Antibody Fv design against a translation elongation factor-like protein

The target is a translation elongation factor-like protein from a Marinimicrobia bacterium, possibly a single domain of it. The binder is an antibody Fv.

Target sequence: MKEEEIGYVSNFMGNISVVIIEMTSGTLETGDTVHFKGRTTDFSETVSSMQIDHESVDKVKKNDSLGLKVKNKVRKRDKVYKVVD

Starting design: VH: EVQLLESGGGVVQPGGSLRLSCAASGFTLSKNSMNWVRQAPGRGLEWVSAIKLYKNKIYYADSVKGRFTISRDNSKNTLYLQMNSLRAEDTAVYYCAKLDSYFTPGGYDEPQVYWGQGTLVTVSS VL: DIVMTQSPLSLPVTPGEPASISCRSSQSLVDSLGFNKLDWYLQKPGQSPQLLIYLGSYRASGVPDRFSGSGSGTDFTLKISRVEAEDVGVYYCMQSLEYPYTFGQGTRLEIK

Predicted starting complex, target first:
Amino acid sequence: MKEEEIGYVSNFMGNISVVIIEMTSGTLETGDTVHFKGRTTDFSETVSSMQIDHESVDKVKKNDSLGLKVKNKVRKRDKVYKVVD
Amino acid sequence: EVQLLESGGGVVQPGGSLRLSCAASGFTLSKNSMNWVRQAPGRGLEWVSAIKLYKNKIYYADSVKGRFTISRDNSKNTLYLQMNSLRAEDTAVYYCAKLDSYFTPGGYDEPQVYWGQGTLVTVSS
Amino acid sequence: DIVMTQSPLSLPVTPGEPASISCRSSQSLVDSLGFNKLDWYLQKPGQSPQLLIYLGSYRASGVPDRFSGSGSGTDFTLKISRVEAEDVGVYYCMQSLEYPYTFGQGTRLEIK
């Protein structure tokens, strides 16, 4: 299973379980699988919905800052990978 | 300390113009969606306009479309509302506000909602 | 536009007693992440609005725990378990699901 690094976590809003991801490369679309990896973080999640600035979006690219609801805790600076192939 | 300080209100005749300013300190205005909200004397709150961070999209209430223009000057950390063709029903205290900051890069885990103290616009003959 | 309807519009309360304010929207306020895009504000006399509750039920920082929000979709309630003199003012619900953002008419809470 191949993965591409696409960005990192800039914030996790624990009260509402929303992660803010800063895209550094590549693209991400609804339906893709992301893998969060950090010192205390190692899990994958399918992207069901994404927002930029509170607006629903289907696709994001380099330099976008997106919000995504997640089922597990993440930490700032955790790396974000997109599962490819 | 975050502050939003509106200025530029005053008394003007119907059909006249005013430009409102909102000086921001304690945060970077250009990295946030910003709003104007007004309150007629003794009345409720009415949203007027927003300029979004995302793609710099601009929205207006129908009651002000074509007459009001929202803008910002990032070098001065200031939001503007140019109000033209003013009508009596535009009489209100105008607030600038940061309303929808749940997606904040840089580590806040609670909303960063701020309102200015308001500036009064009176449209009167 | 989403219409927001508050009741009651006037709410005289004896100090120490509970208070409840209803807010209904003309359509669901649930966004694409599953959040209710409904906030509650208090505007004290002579002041700007201040955030009390966000996303239907989350208390803003510094807001006393006697304030609570509940409801989902189209029906929302703000409760104050024991009203204090400093709670006097006008309470507004606001939807932030879509532009134009819209407010309820306001509920004036007064000490009787």
């Amino acid at each position: 299973m191949k993965e591409e690094e696409i960005g990192y976590v800039s914030n996790f809003m624990g009260n509402i379980s929303v992660v803010i991801i800063e895209m550094t490369s590549g693209t991400l679309e609804t339906g893709d699988t992301v893998h969060f990896k950090g010192r205390t973080t190692d899990f994958s999640e399918t992207v069901s919905s994404m927002q930029i600035d509170h607006e629903s979006v289907d696709k994001v690219k380099k330099n976008d800052s997106l919000g995504l609801k997640v089922k597990n805790k993440v930490r700032k600076r955790d790396k974000v990978y997109k599962v490819v192939d | 300390e975050v502050q939003l300080l509106e200025s530029g209100g005053g008394v003007v005749q119907p059909g006249g113009s005013l430009r409102l300013s909102c000086a921001a300190s304690g945060f970077t205005l250009s990295k946030n969606s910003m709003n104007w909200v007004r309150q007629a004397p003794g009345r409720g709150l009415e949203w007027v306009s927003a300029i979004k961070l995302y793609k710099n999209k601009i929205y207006y209430a129908d009651s002000v479309k074509g007459r009001f223009t929202i803008s910002r000057d990032n070098s001065k950390n200031t939001l503007y509302l140019q109000m033209n063709s003013l009508r009596a029903e535009d009489t209100a205290v105008y607030y600038c506000a940061k309303l929808d900051s749940y997606f904040t890069p840089g580590g806040y885990d609670e909303p960063q909602v701020y309102w200015g103290q308001g500036t009064l616009v009176t449209v009167s003959s | 536009d989403i219409v927001m309807t508050q009741s009651p519009l006037s709410l005289p309360v004896t100090p120490g007693e509970p208070a409840s304010i209803s807010c209904r929207s003309s359509q669901s306020l649930v966004d694409s992440l599953g959040f209710n895009k409904l906030d509650w504000y208090l505007q004290k006399p002579g002041q700007s609005p201040q955030l009390l509750i966000y996303l239907g039920s989350y208390r803003a920082s510094g807001v006393p725990d006697r304030f609570s929000g509940s409801g989902s979709g189209t029906d929302f309630t703000l409760k104050i378990s024991r009203v204090e003199a400093e709670d006097v003012g006008v309470y507004y619900c606001m939807q932030s699901l879509e532009y134009p953002y819209t407010f309820g008419q306001g509920t004036r809470l007064e000490i009787k």

The site spans a strand surface, including V18, I20 and S65 to K69, and loops that carry N15, I16 and S49 to S56. Binder residues are marked VH or VL, and unmarked residues belong to the target. Numbering is sequential along each chain and follows no antibody scheme. All structures and binding outcomes here are computed, and none comes from an assay. Each round starts from the best design so far and is compared with it.

Round 1. The substitutions are VH T104H and VH D109I, both in CDR-H3. The threonine backbone hydrogen-bonds to N11, and the aspartate grazes F12 to N15. The predicted hold on the target is looser. The histidine finds no lasting partner, and the isoleucine only brushes M13. VL Y58 gains a bond to the N15 backbone, but VL S32 loses its side-chain bond to S49 and VL K37 its bond to H54. The lost bonds probably outweigh the gain, and the starting design stays.

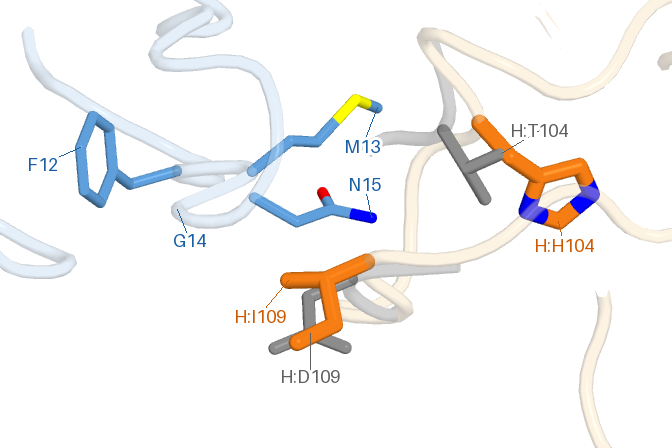
VH D109I and VH T104H near F12 to N15, with old side chains in gray, new ones in orange and target residues in blue. These views use one predicted model apiece and draw its polar contacts as dashes; the description keeps to bonds found in a majority of the models.

Round 2. VH P105H replaces a proline lightly touching S10, E22 and S65, while VH D109Q revisits the aspartate beside F12 to N15. The pair is predicted to compromise affinity and is dropped. The histidine merely skims S65 and the glutamine N11. Such faint contacts explain little, though losing proline may make CDR-H3 floppier.

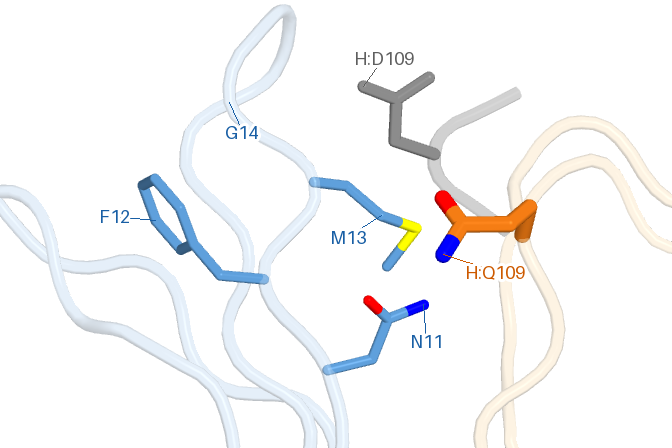
VH D109Q beside N11, F12, M13 and G14.

Round 3. VH Y108Q changes a CDR-H3 residue whose backbone bonds to N11, and VL Y54F changes a framework tyrosine grazing N15. Predicted binding is essentially unaffected. Both contacts persist, suggesting that neither needs tyrosine. VH D109 gains a salt bridge to K76 while VL K37 loses its bond to H54. Neither substitution is kept.

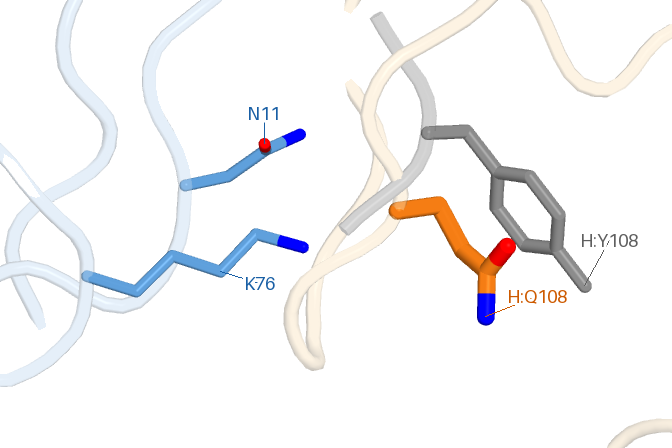
VH Y108Q with N11 and K76.

Round 4. VH Y102F alters a CDR-H3 ring resting on H54. VL S32M replaces a CDR-L1 serine that bonds to S49 and Q51 and also reaches S49 through its backbone. Under these substitutions, the modelled interface becomes much weaker, and both are discarded. The phenylalanine adds packing with M13 and V18. The methionine keeps the backbone bond and leans on S56, but cannot reproduce the hydroxyl's bonds, which is the likelier cost.

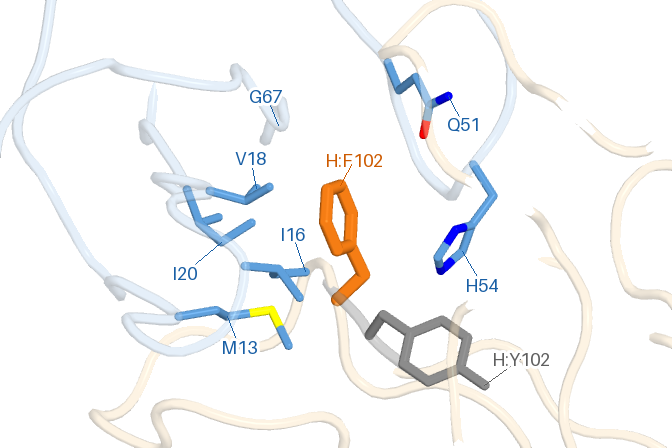
VH Y102F among M13, V18, Q51 and H54.

Round 5. VH Y108S returns to the backbone contact with N11, and VL G34D changes a CDR-L1 glycine with no regular partner. Following these substitutions, the binder is predicted to bind more strongly, and both are carried forward. The serine retains the N11 bond, and the aspartate just reaches K69, whose opposite charge may help. VH Y102 now bonds to Q51, and VH F103 adds packing with I52 and L66. A better-seated CDR-H3 could be the reason, but neither substitution can be credited alone.

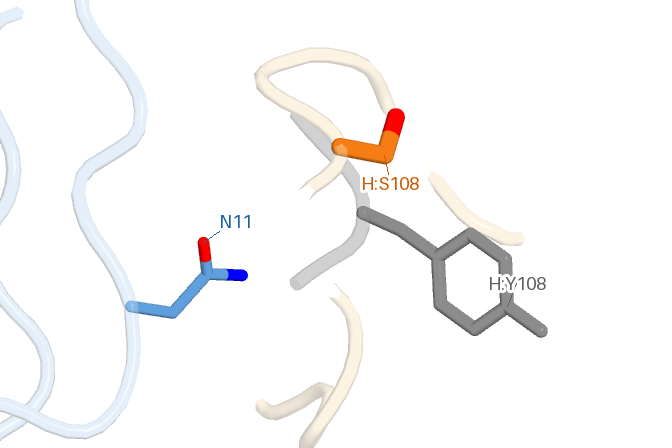
VH Y108S next to N11.

Round 6. The changes are VH E110L, at a CDR-H3 glutamate brushing M13, and VL S32Y, at the serine now bonding to Q51 and, by its backbone, to S49. The predicted hold is far looser, so neither stays. The leucine only grazes N15. The tyrosine keeps the backbone bond but trades the Q51 bond for contact with S56. VH Y102 leaves V18 and VH F103 leaves I52, so the added bulk may also unsettle CDR-H3.

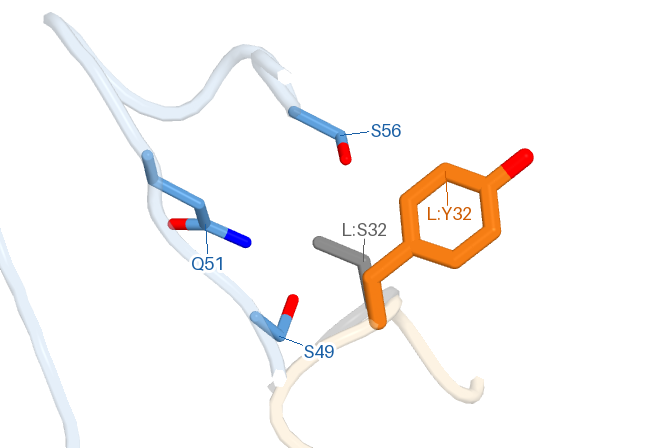
VL S32Y with S49, Q51 and S56.

Round 7. VH Y102P replaces a tyrosine that lies against I16, V18 and H54 and bonds to Q51. VL L33P replaces a CDR-L1 leucine that lies against S49 and Q51 and bonds to K69 through its backbone. The prolines compromise predicted affinity and are rejected. VH P102 makes only glancing contacts, and VL P33 just rests against K69. CDR-L1 gains bonds to S56 and Q51, but the VH K57 salt bridge to E55 goes. Proline covers less surface and has no backbone NH to donate, and both may matter.

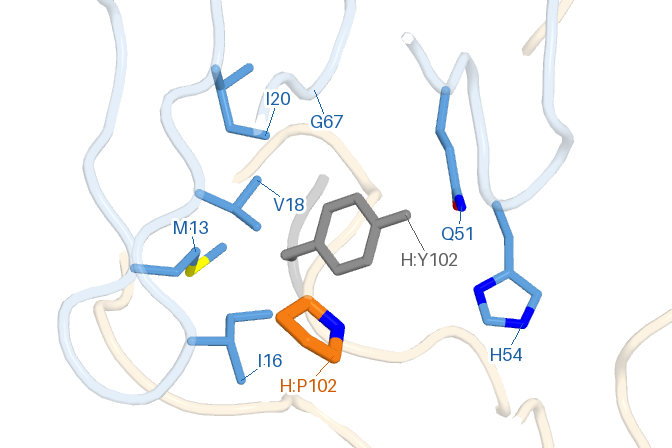
VH Y102P among I16, V18, Q51 and H54.

Round 8. VH F103L changes the CDR-H3 ring nestled among I20, I52, D53, L66 and G67, and VL L55D changes a CDR-L2 leucine resting on I16. Predicted binding suffers badly, and the pair is set aside. The new leucine only skims M13 and I20, and the aspartate hardly meets I16. Both positions appear to lose nonpolar packing without compensation, and a carboxylate is a poor partner for isoleucine.

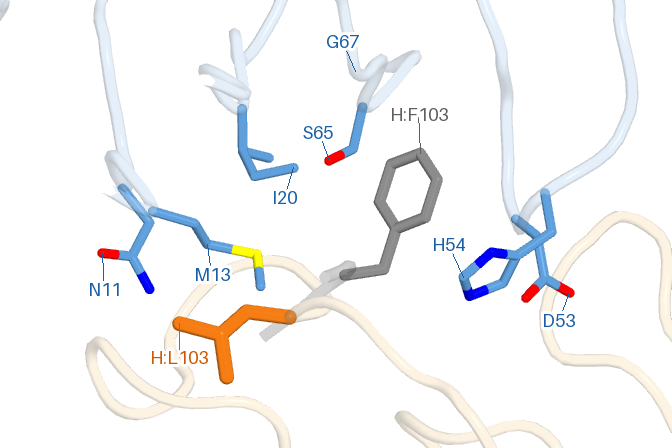
VH F103L with M13, I20, D53 and G67.

Round 9. VH E110F replaces the glutamate grazing M13, and VL S32H the serine bonded to S49 and Q51. The interface is predicted to become weaker, so neither is adopted. The phenylalanine only brushes M13 and N15. The histidine preserves both bonds and presses against Q51 and S56. VH G106 gains a backbone bond to S10, but the CDR-H3 contacts with V18 and I52 vanish. Keeping the Q51 bond may explain why the loss is milder than in rounds 4 and 6.

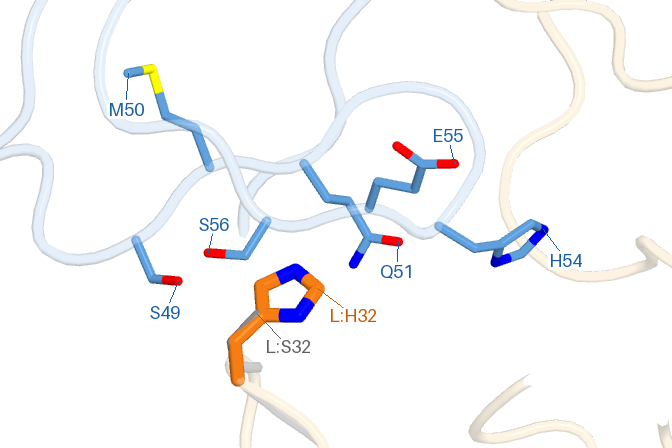
VL S32H with S49, Q51 and S56.

Round 10. VH P105D changes the proline skimming S10, and VL S32L again replaces the serine bonded to S49 and Q51. Following these substitutions, the binder is expected to bind much more weakly, and both are dropped. The aspartate has no stable contact. The leucine keeps the S49 backbone bond and meets S56 but cannot bond to Q51, while VH T104 loses N11 and VH F103 loses I52. The recurring pattern suggests that VL 32 suits a small polar residue, although it is never changed alone.

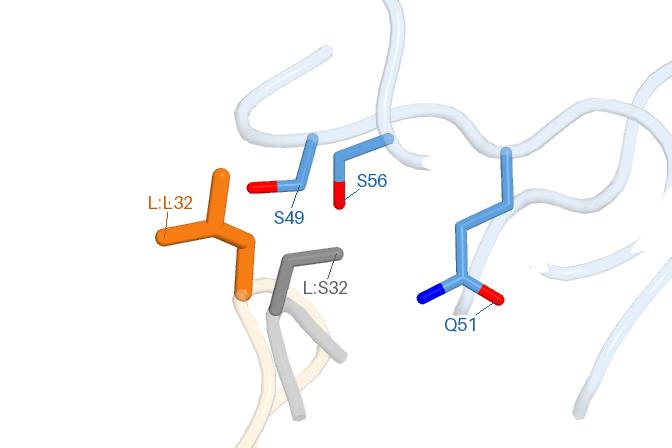
VL S32L with S49, Q51 and S56.

Round 11. The changes are VH D100Q and VH F103T. The CDR-H3 aspartate touches and bonds to H54 but sits near the like-charged D53, and the phenylalanine lies among I20, I52, D53, L66 and G67. The predicted hold is neither tighter nor looser, and neither is kept. The glutamine only grazes H54. The threonine bonds to Q51 and to the backbones of D53 and H54, while neighbouring CDR-H3 residues shift away from N11 and V18 toward those two. New polar contacts, perhaps with relief of charge repulsion, seem to offset the missing ring.

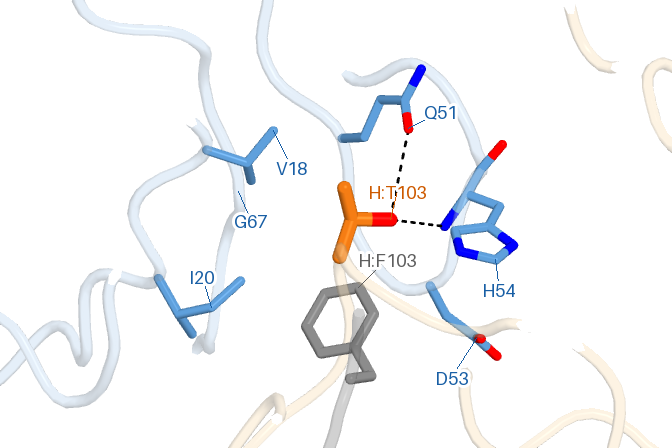
VH F103T near Q51, D53, H54 and G67, with the old binder laid onto the new pose.

Round 12. VH Q112V alters a CDR-H3 residue that stays clear of the target, and VL L33F alters the leucine against S49 and Q51. The pair boosts predicted affinity and gives the new best design so far. The valine also stays clear. The phenylalanine keeps the backbone bond to K69 and spreads across V18, S49 to Q51 and G67 to K69. A flat ring filling this patch is the likeliest explanation, though an indirect effect of the valine remains possible.

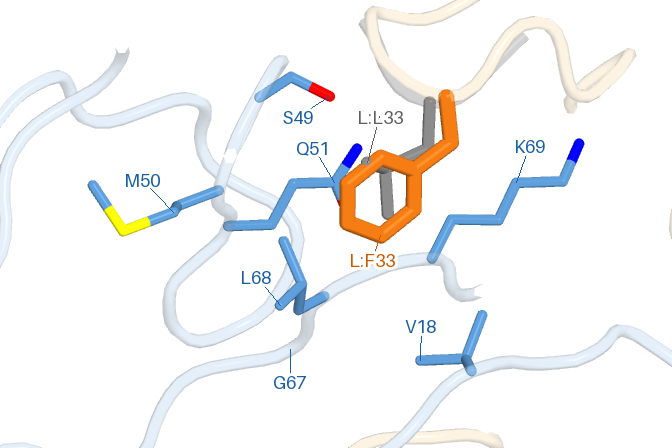
VL L33F against V18, S49 to Q51 and G67 to K69.

Round 13. VH D100N changes the aspartate beside D53 and H54, and VL F33H changes the ring covering the patch from V18 to K69. Computed binding suffers greatly, and both are rejected. The asparagine only brushes H54. The histidine adds a bond to S49 but gives up V18, M50 and G67. The smaller, more polar ring probably fills the patch poorly, and a new salt bridge from VH K52 to E55 does not make up for it.

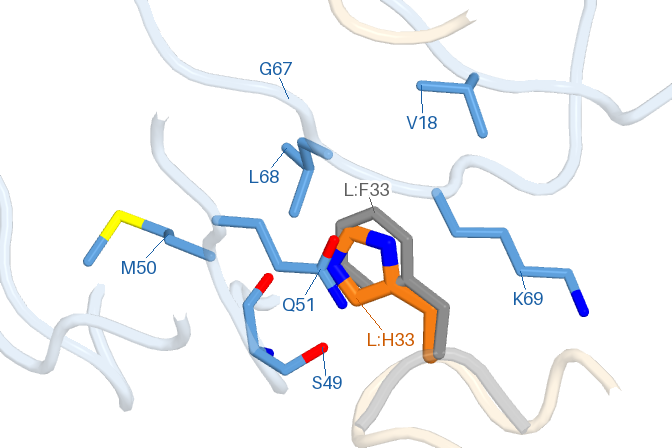
VL F33H with V18, S49 to Q51 and G67 to K69.

Round 14. VH L53A shortens a CDR-H2 residue whose backbone bonds to D53, and VH S101P replaces a CDR-H3 serine grazing H54. The modelled interface becomes neither stronger nor weaker, and the best design so far stands. Alanine keeps the bond, as suits a main-chain contact. The proline no longer touches the target, while VH P105 settles against S65. Neither original side chain seems to contribute much here.

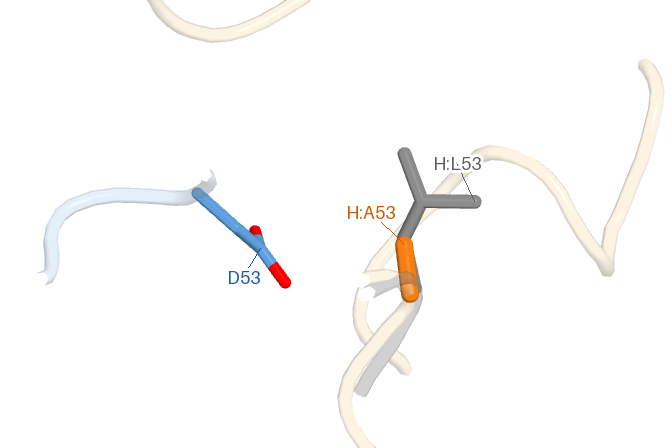
VH L53A beside D53.

Round 15. VH Y54K replaces a CDR-H2 tyrosine that rests on I52 and D53 and bonds to D53 through its backbone. VH G107N replaces a CDR-H3 glycine bonded to N11. The binder is predicted to bind about as strongly as before, and neither is retained. The lysine loses contact, the asparagine's backbone bonds to K76, and VH L53 moves against D53. These shifts may compensate for the tyrosine, or its contacts may be dispensable.

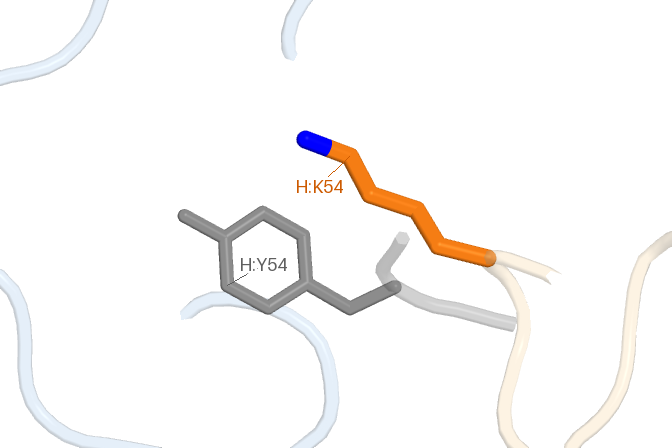
VH Y54K, with the old binder laid onto the new pose and no target residue near enough to draw.

Round 16. The changes are VH F103W and VL F33W. The VH ring touches I20, Q51, D53, H54, L66 and G67, and the VL ring covers the patch from V18 to K69. The predicted hold is looser, so both phenylalanines stay. VH W103 turns toward N11 and M13, keeping only I20 of its former partners. VL W33 retains most of its patch and bonds to the S49 backbone, but VL S32 loses its backbone bond there and VL Y54 its bond to N15. Tryptophan may be too large, particularly at VH 103.

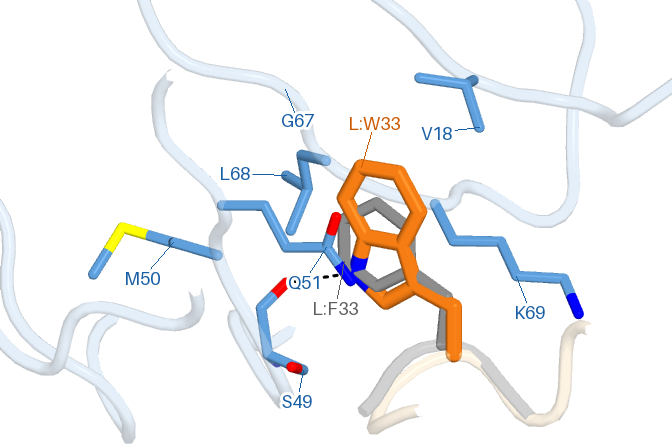
VL F33W with V18, S49 to Q51 and G67 to K69.

Round 17. VL F33L restores leucine in place of the ring spanning V18 to K69, and VL F35Y alters a CDR-L1 ring against I16, V18 and K69. The pair severely compromises predicted affinity and is discarded. The tyrosine keeps its packing and adds a bond to the I16 backbone. The leucine reaches only S49 and Q51, and the backbone bond to K69 is gone. Together with round 12, this points to the loss of phenylalanine at VL 33 as the main cost.

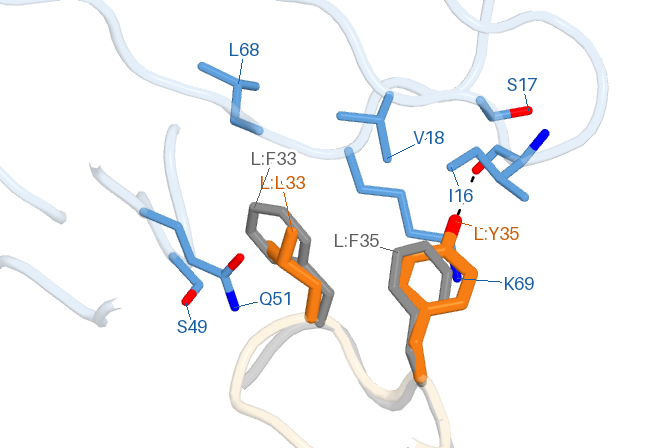
VL F33L and VL F35Y with I16, V18, S49, Q51 and K69.

Round 18. VH D100Y replaces the aspartate that touches H54 and lies near D53, and VH V113T changes a CDR-H3 residue away from the target. Predicted binding improves, and both are kept. The tyrosine only grazes I16, and the threonine makes no contact. VH S101 gains a bond to H54 and VH G106 one to E22, while VH F103 exchanges I20, Q51 and G67 for S65. Removing the repulsion with D53 may help, but rounds 11 and 13 also remove it with no net gain, so the rearranged loop may matter too.

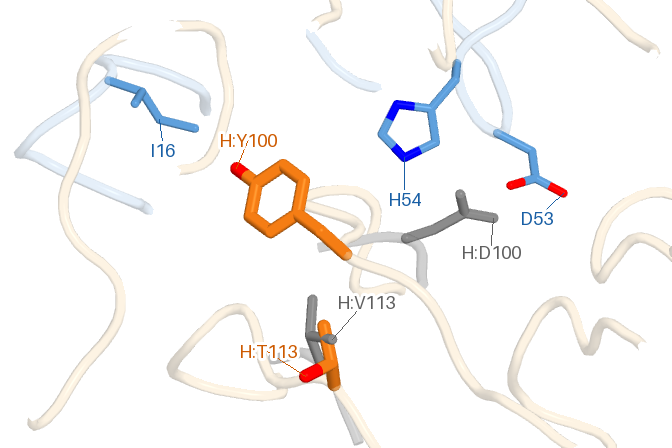
VH D100Y and VH V113T, with I16, D53 and H54.

The best design overall comes from round 18 and carries VH D100Y, Y108S, Q112V and V113T with VL L33F and G34D. Its modelled interface is confident, and it is predicted to bind far better than the starting design.

Final design: VH: EVQLLESGGGVVQPGGSLRLSCAASGFTLSKNSMNWVRQAPGRGLEWVSAIKLYKNKIYYADSVKGRFTISRDNSKNTLYLQMNSLRAEDTAVYYCAKLYSYFTPGGSDEPVTYWGQGTLVTVSS VL: DIVMTQSPLSLPVTPGEPASISCRSSQSLVDSFDFNKLDWYLQKPGQSPQLLIYLGSYRASGVPDRFSGSGSGTDFTLKISRVEAEDVGVYYCMQSLEYPYTFGQGTRLEIK

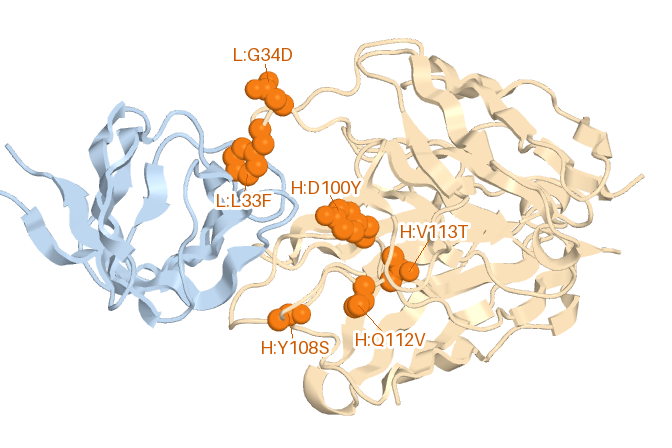
The whole final complex, with the target in pale blue, the binder in pale orange and side chains that differ from the start as orange spheres.

Because every round pairs substitutions, preferences at single positions are inferences. The predictions favor phenylalanine at VL 33, over the patch formed by V18, S49 to Q51 and G67 to K69, and a small hydrogen-bonding serine at VL 32, facing S49 and Q51. The best design covers I16 and V18 with VL F35 and VH Y102, and I16 also with VL L55. At VH 103, phenylalanine packs around I52 to H54 and L66, although threonine can offer a polar alternative when paired with VH D100Q.

The acidic D53 and E55 are met throughout most of the run by lysines and hydrogen-bonding groups, notably VH S33, K52, K57 and Y59. The best design has no acid at VH 100 near D53, and it has one at VL 34 near K69. VH 53 and VH 108 bond through their backbones and accept smaller side chains.

The predictions argue against bulk at VL 32, against leucine, proline or histidine at VL 33, and against a charge facing I16. They also discourage proline at VH 102 and leucine or tryptophan at VH 103. Above all, they favor side chains that fill the nonpolar patches closely while leaving the neighbouring hydrogen bonds intact.